Nanobody substitutions against a Thioalkalivibrio DUF7673 protein

The surface this nanobody covers is mostly helical, with a short loop alongside, and it mixes nonpolar side chains with polar and charged ones. It belongs to a DUF7673 family protein from an unclassified Thioalkalivibrio, and the sequence shown may be just one domain. All structures here are computed, and the effects on binding are estimated from those models, not measured.

Target: MNPATLEALNQLADAAESPTGQGRHVRLFLLGLFNGQEFPFDLTRLRVIDPDLQVAALRVLAFDMRSGTEIDHWISGGAERLARWVRLEIHSQP

Starting nanobody: EVQLVESGGGLVQAGGSLRLSCAASGSISGIELMGWYRQAPGKQRVVVASITTTGEPEYSNSVKGRFTISRDNAKNTVYLQMNSLKPEDTAVYYCWLLKPRAEFYWGQGTQVTVSS

A model of the two together, with the target as the first chain:
């Protein structure tokens, strides 16, 4: 993974920790990359996040589409962070 | 291969109690969470409760104060104590566990029917 993509991924992971609406959109984007069956992602959520996060999301998506590498491997604290995000989203479902 | 076996479902009158159990076996290393979902006829499944490996529970608002989730890590078993049951609690209850990379595994479900 090149440095720019790694930086983008960690920027998204940090944003996903936020309790804000933007944080939730980013969290759902990353969950969709890991488990699209359980967390289908509405692409229109990307319209309402900050421009730097939009660019980061597109960069990570492009890498994920061409790579066989598990991107959670590159996220600091990845498995634990993902589990927390899953838990947040399943308990916030209507 | 992950296997989840639920037990403890049944028919009970409103105000009654049931205790569900779910034993996990097979390729169960790396479990991040365990919990329960329920699905009423014609509806989507919804979370009931989850529990971390350290025993920290979380509940949906509809069951908070009435249901208690617990786990026995030595047996890889999760429990759901359901008190003050209401007809609205009638559903198939599914045990689930979460492995790394947001990977879910589900049990076959156990029927809980609460008569008025």
């Amino acid at each position: 993974m090149n440095p720019a993509t790694l930086e983008a991924l960690n920027q998204l992971a940090d944003a996903a920790e936020s309790p804000t609406g933007q944080g939730r959109h980013v969290r759902l984007f990353l969950l969709g990359l890991f488990n699209g069956q359980e967390f289908p992602f509405d692409l229109t959520r990307l319209r309402v996040i900050d421009p730097d996060l939009q660019v980061a999301a597109l960069r990570v998506l492009a890498f994920d589409m061409r790579s066989g590498t598990e991107i959670d491997h590159w996220i600091s604290g990845g498995a634990e962070r993902l589990a927390r995000w899953v838990r947040l989203e399943i308990h916030s479902q209507p | 291969e992950v296997q989840l076996v639920e037990s403890g479902g049944g028919l009970v009158q409103a105000g009654g109690s049931l205790r569900l159990s779910c034993a996990a076996s097979g390729s169960i290393s790396g479990i991040e969470l365990m919990g329960w979902y329920r699905q009423a006829p014609g509806k989507q499944r919804v979370v009931v409760a989850s529990i971390t490996t350290t025993g920290e529970p979380e509940y949906s608002n509809s069951v908070k104060g009435r249901f208690t989730i617990s786990r026995d890590n030595a047996k890889n078993t999760v429990y759901l104590q359901m008190n003050s049951l209401k007809p609205e609690d009638t559903a198939v209850y599914y045990c689930w566990l979460l492995k790394p990379r947001a990977e879910f595994y589900w049990g076959q479900g156990t029927q809980v029917t609460v008569s008025s």

Numbering runs sequentially along each chain, not by an antibody scheme. Every substitution is in the binder, and each variant is made from and compared with the working design, the best one so far.

1. What does A102V do in CDR3, where the alanine's backbone hydrogen-bonds to target N35? It is expected to enhance affinity, so V102 enters the working design. Valine keeps the hydrogen bond and also nestles against target F34, N35, F39, L82 and V86. Its branched side chain probably fills a largely nonpolar hollow that alanine leaves open.

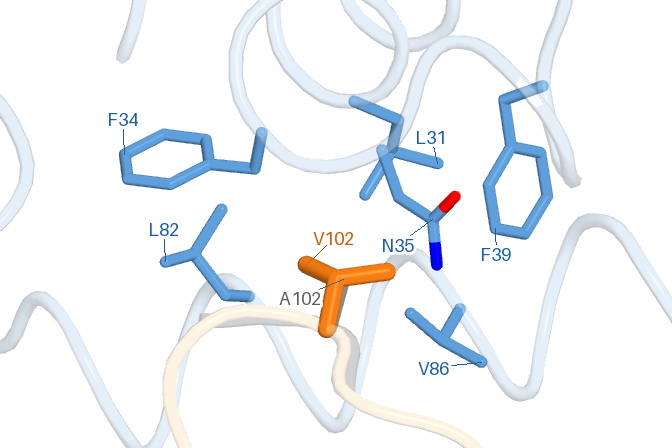
A102V near target F34, N35, F39, L82 and V86, with the old side chain gray, the new one orange and target residues blue. These views use one predicted model apiece and draw its polar contacts as dashes; the text counts only contacts that most of the models share.

2. Binder E32 rests on target A83, M34 makes no lasting contact, and Y59 only grazes target H91. How do E32Q, M34A and Y59F fare together? Enhanced affinity is expected, and all three are carried forward. Q32 stays on A83 and hydrogen-bonds to the backbone of target A79, while binder V102 reaches target L31. Contacts at 34 and 59 are unchanged. An amide can donate a hydrogen bond that a carboxylate cannot, which may help, though no substitution is isolated here.

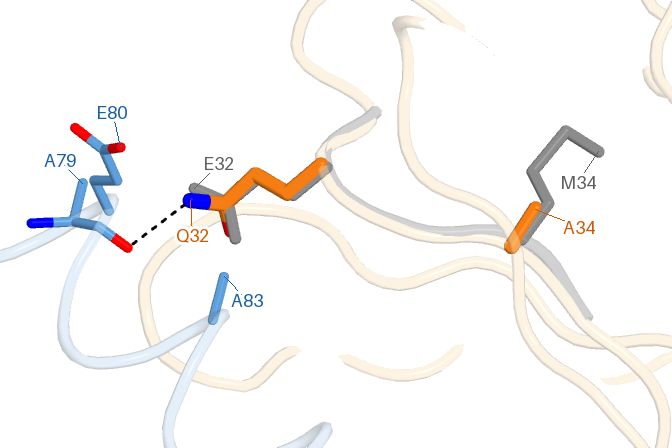
E32Q and M34A, with target A79, E80 and A83.

3. CDR3 residue P100 has no persistent contact with the target. What follows from P100G? The variant is expected to reduce affinity and is set aside. G100 skims target A79, binder Q32 trades its hydrogen bond to A79 for simple contact, and binder V102 loses target V86. Removing the rigid proline may let the loop shift, disturbing contacts nearby.

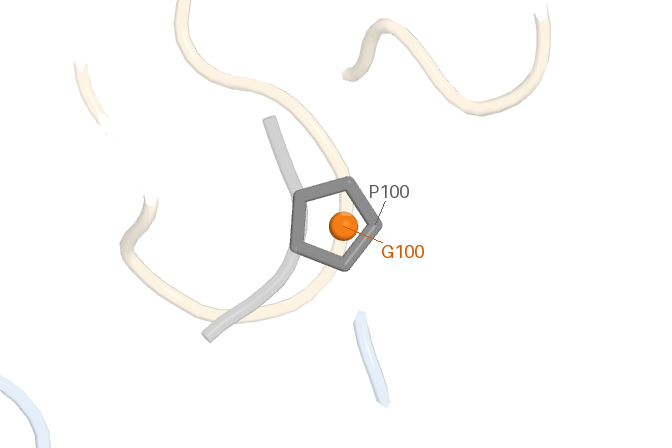
P100G, with no target residue close enough to be drawn.

4. What if P100G is combined with E56D and R101G? Binder P100 has no regular contact, E56 holds target R87 by a salt bridge and a backbone hydrogen bond, and R101 lies against target F34, E70 and D72, pairing with E70's charge. This combination is expected to enhance affinity and becomes the working design. D56 keeps both links to R87. The glycines lightly brush target A79 and L82, with G101 also near A83 and V86. Binder Q32 now leans on target A79 and E80 without its hydrogen bond, and V102 loses some contact with target L31 and N35. Since P100G alone is unfavorable, its partners matter, perhaps because a glycine pair lets CDR3 settle along the helix.

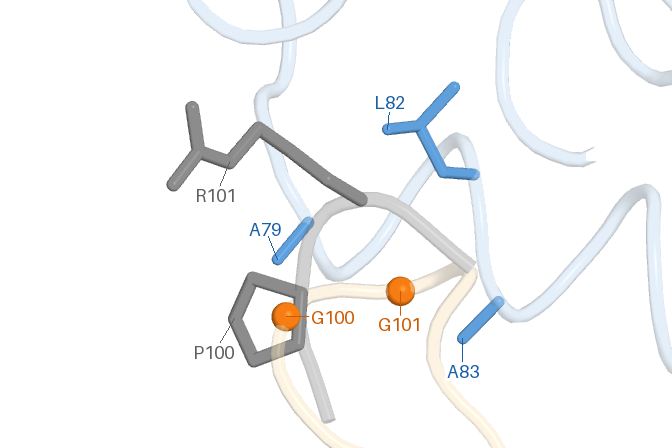
R101G and P100G near target A79, L82 and A83, with the old binder laid onto the new pose.

5. Binder T52 just reaches target R87, while I31 and E103 form no lasting contacts. Do I31V, T52D and E103R change anything? Affinity is expected to stay about the same, and none is kept. D52 gains a salt bridge to R87, while V31 and R103 remain off the interface. With binder D56 and E58 already pairing with that arginine, another acid may have little to add.

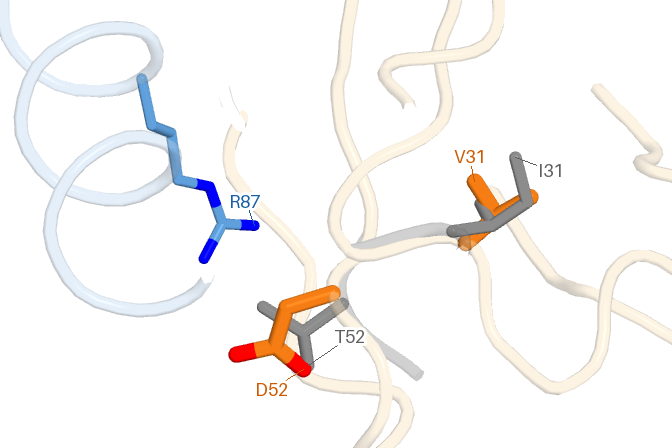
T52D and I31V, with target R87.

6. How does the design respond to T52P, D56E and F104Y? Binder T52 grazes target R87, D56 bonds to it through side chain and backbone, and F104 sits against target E38, F39 and V86. A large reduction in affinity is expected, so the working design stands. The model finds no reliable placement for this variant, leaving no contacts to interpret. Proline could distort CDR2, or tyrosine's hydroxyl could fit poorly, but the causes cannot be separated.

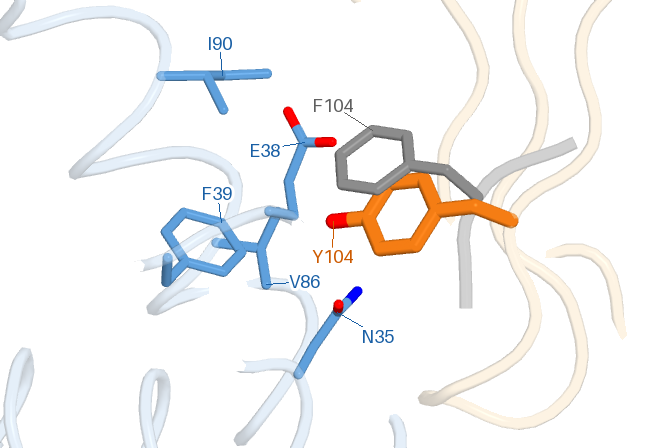
F104Y laid onto the earlier design's pose, near target N35, E38, F39, V86 and I90.

7. In CDR1, I28 does not consistently touch the target. What is the effect of I28L? Expected affinity is essentially unchanged, and I28 stays. Leucine makes no regular contact either, so the swap probably leaves the interface undisturbed.

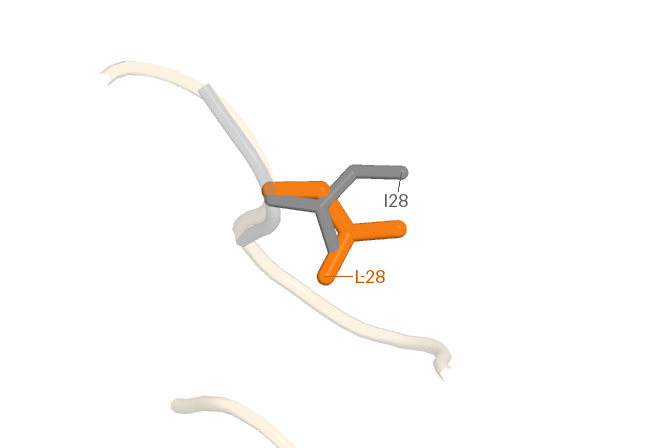
I28L, with no target residue near enough to show.

8. Binder G101 lightly touches target A79, L82, A83 and V86. What happens when G101R restores the original arginine? It is expected to reduce affinity sharply and is dropped. R101 lies against target D72 and H73 without a salt bridge. Binder V102 gains contact with target L31, N35 and F39, but Q32 loses target E80. This single substitution shows that the working design prefers glycine to arginine here, possibly because a side chain keeps the loop from lying close to the helix.

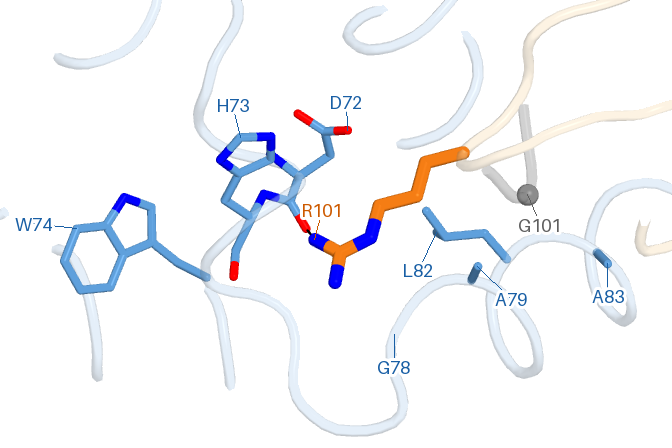
G101R among target D72, H73, A79, L82 and A83.

9. In CDR2, S50 hydrogen-bonds to target R87 and H91, D56 bonds to R87, and F59 skims H91. What comes of S50F, D56E and F59N? Much lower affinity is expected, and none is retained. F50 presses against target R87, I90 and H91 but forms no hydrogen bonds, E56 only grazes R87, and N59 is out of contact. Binder F104 and W106 gain contacts, while Q32 loses target E80 and E58 slips off H91. The ring may crowd the polar network around R87. Glutamate at 56 bonds to R87 in earlier designs, so its length alone is an unlikely explanation.

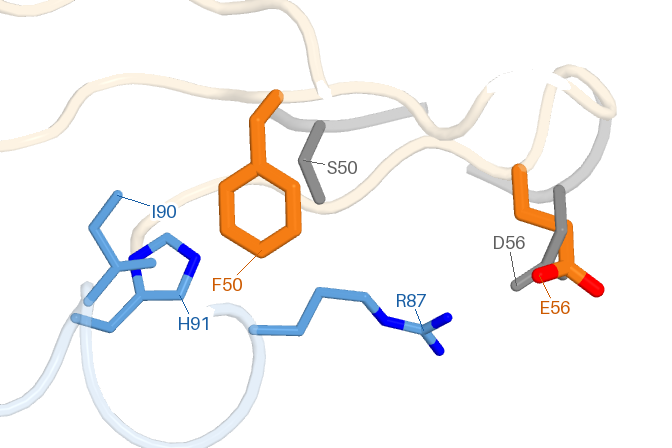
S50F and D56E beside target R87, I90 and H91.

10. What about L33I, L98A and G101V, given that binder L33 touches target R87, L98 covers target A83 and V86, and G101 brushes the same helix? Together they are expected to reduce affinity greatly, and they are discarded. I33 spreads over target A83, V86 and R87, and V101 meets L82 and A83, but A98 loses touch with the target. Binder Q32 also leaves target E80 and A83, and S50 loses its backbone hydrogen bond to R87. The missing leucine and the added bulk at 101 may both unseat the loops.

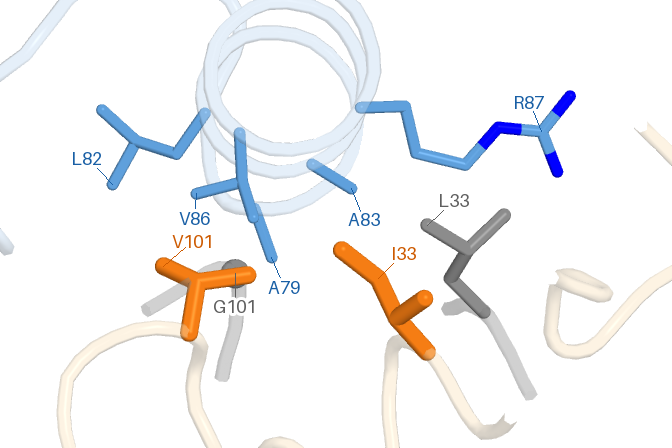
G101V and L33I, with target A79, L82, A83, V86 and R87.

11. Binder S50 hydrogen-bonds to target R87 and H91, G101 skims the helix, and F104 contacts target E38, F39 and V86. Where do S50P, G101S and F104Y lead? The expected result is a steep reduction in affinity, and the working design is unchanged. No dependable binding pose emerges. Proline lacks both serine's hydroxyl and a backbone NH, which could break the links to R87 and H91. Both variants with F104Y lack a reliable pose, but each also introduces a proline, so the tyrosine's role is unresolved.

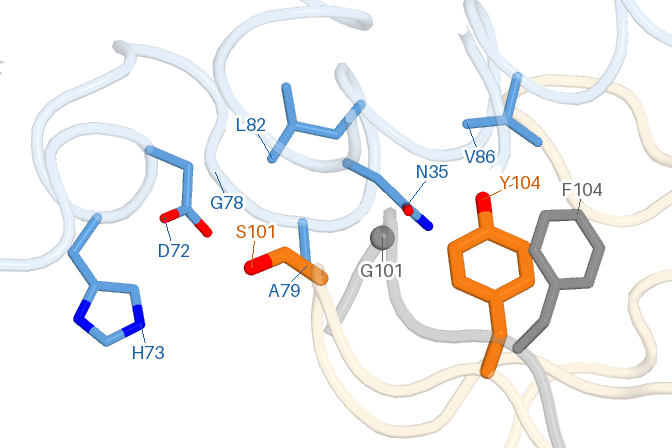
F104Y and G101S laid onto the earlier design's pose, near target N35, D72, A79, L82 and V86.

12. What do D56G, G101S and V102T do? Binder D56 pairs with target R87, G101 grazes the helix, and V102 touches target F34 and L82 while hydrogen-bonding to N35. Affinity is expected to fall greatly, so these are left behind. G56 keeps the backbone hydrogen bond but loses the salt bridge, and T102 keeps F34 and N35 but loses L82. S101 hydrogen-bonds to target D72 and contacts A79 and L82, while binder Q32 loses target E80. The new contacts apparently cannot offset the lost charge pair and a more polar residue in the hollow.

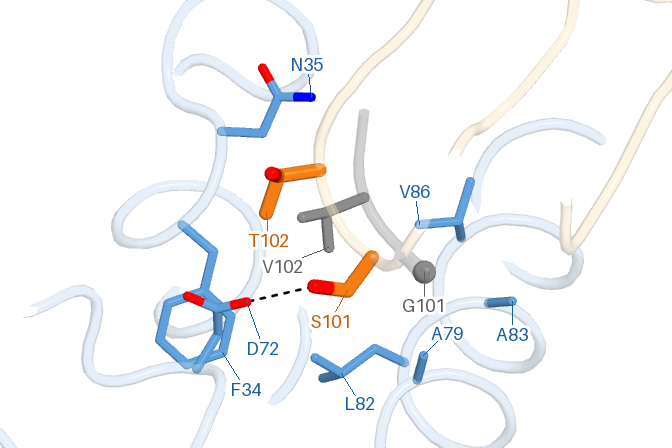
V102T and G101S near target F34, N35, D72, A79 and L82.

13. Binder Q32 lies along target A79, E80 and A83, F59 brushes target H91, and L98 rests on A83 and V86. How do Q32N, F59L and L98D compare? They are expected to reduce affinity severely and are not adopted. The variant cannot be placed on the target with confidence. Burying aspartate's charge against alanine and valine is a plausible cause, though the other substitutions may contribute.

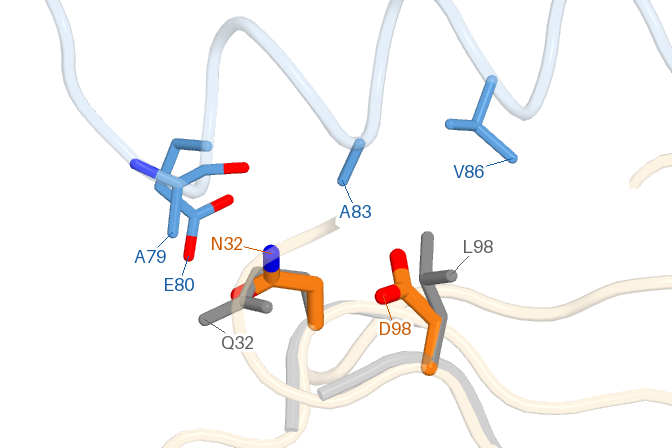
L98D and Q32N laid onto the earlier design's pose, with target A79, E80, A83 and V86.

14. Does G55D matter, at a CDR2 position with no lasting target contact? Little change in affinity is expected, and G55 remains. The aspartate finds no steady partner either, so its charge presumably sits in solvent.

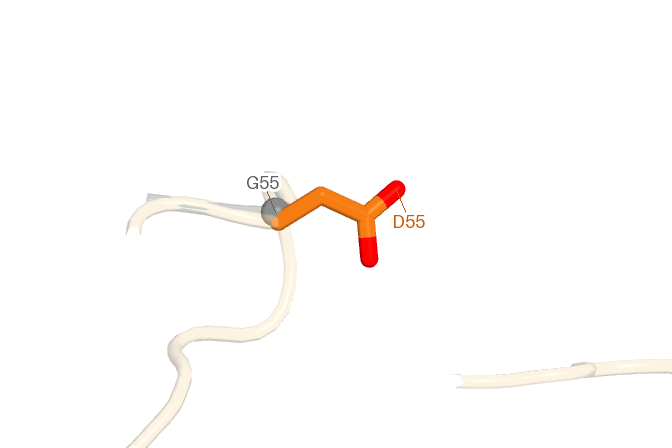
G55D, with no target residue within drawing range.

15. The ring of binder F104 spans target E38, F39 and V86. What does F104L bring? Reduced affinity is expected, so phenylalanine stays. Leucine still meets E38 and F39 but no longer V86. The smaller side chain seems unable to bridge the target's loop and helix.

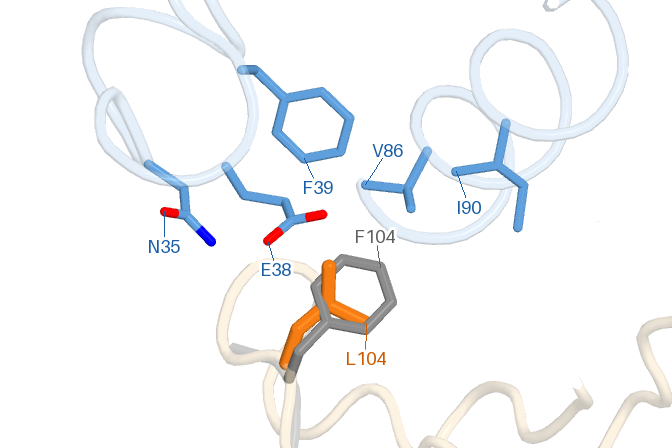
F104L near target E38, F39, V86 and I90.

16. Binder Q32 contacts target A79, E80 and A83, L98 touches A83 and V86, and G101 skims that helix. What results from Q32L, L98F and G101Y? This variant is expected to reduce affinity strongly and is set aside. L32 loses E80, F98 adds target L82, and Y101 lies across target D72, H73, A79 and L82. Binder V102 also gains target N35 and F39. The added contacts do not explain the result, although a side chain at 101 again accompanies a loss at E80 and may be displacing the loops.

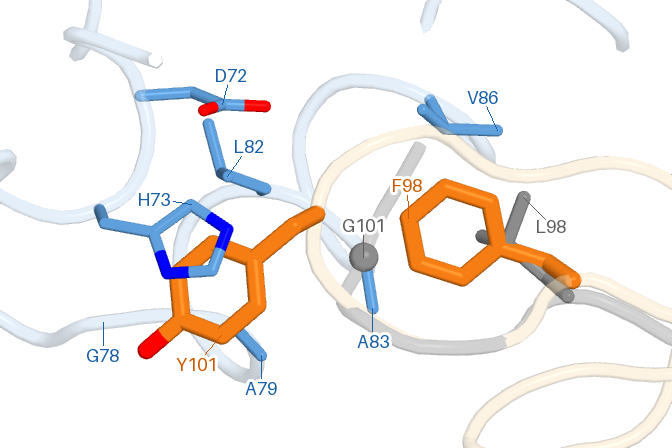
G101Y and L98F among target D72, H73, A79, L82, A83 and V86.

The best design overall is variant 4, which carries E32Q, M34A, E56D, Y59F, P100G, R101G and A102V. Its modelled interface is confident, and its affinity is expected to be far higher than that of the starting nanobody.

Final design: EVQLVESGGGLVQAGGSLRLSCAASGSISGIQLAGWYRQAPGKQRVVVASITTTGDPEFSNSVKGRFTISRDNAKNTVYLQMNSLKPEDTAVYYCWLLKGGVEFYWGQGTQVTVSS

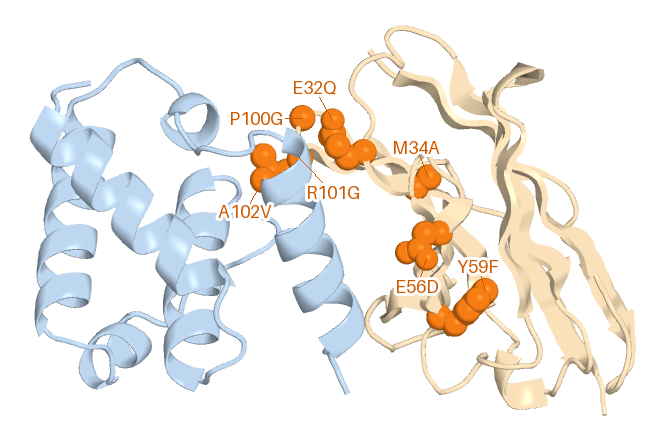
The whole final complex, with the target pale blue, the binder pale orange and the side chains that differ from the start as orange spheres.

On this target, the predictions favor polar partners around R87 and H91 and well-fitted nonpolar side chains nearby. The binder meets that polar pair with a small hydrogen-bonding residue, S50, and the acids D56 and E58, while L33 lies against R87. Binder V47 and W96 cover target I90, though neither is varied here. In CDR3, the models favor leucine at 98 over target A83 and V86, valine at 102 against F34 and L82 with its backbone bonded to N35, and phenylalanine at 104 across E38, F39 and V86. Binder Q32 lines target A79, E80 and A83.

The predictions also favor glycine at binder position 101, alongside G100, and every variant that puts a side chain back there fares much worse. A smaller residue at 104 is disfavored. On the weaker evidence of combined substitutions, so are a ring or proline at 50, a small, charged or aromatic residue at 98, and losing the acid at 56 or the nonpolar character of 102. Extra contacts alone do not ensure higher predicted affinity, and the swaps tried away from the interface, at 28 and 55, offer no expected gain.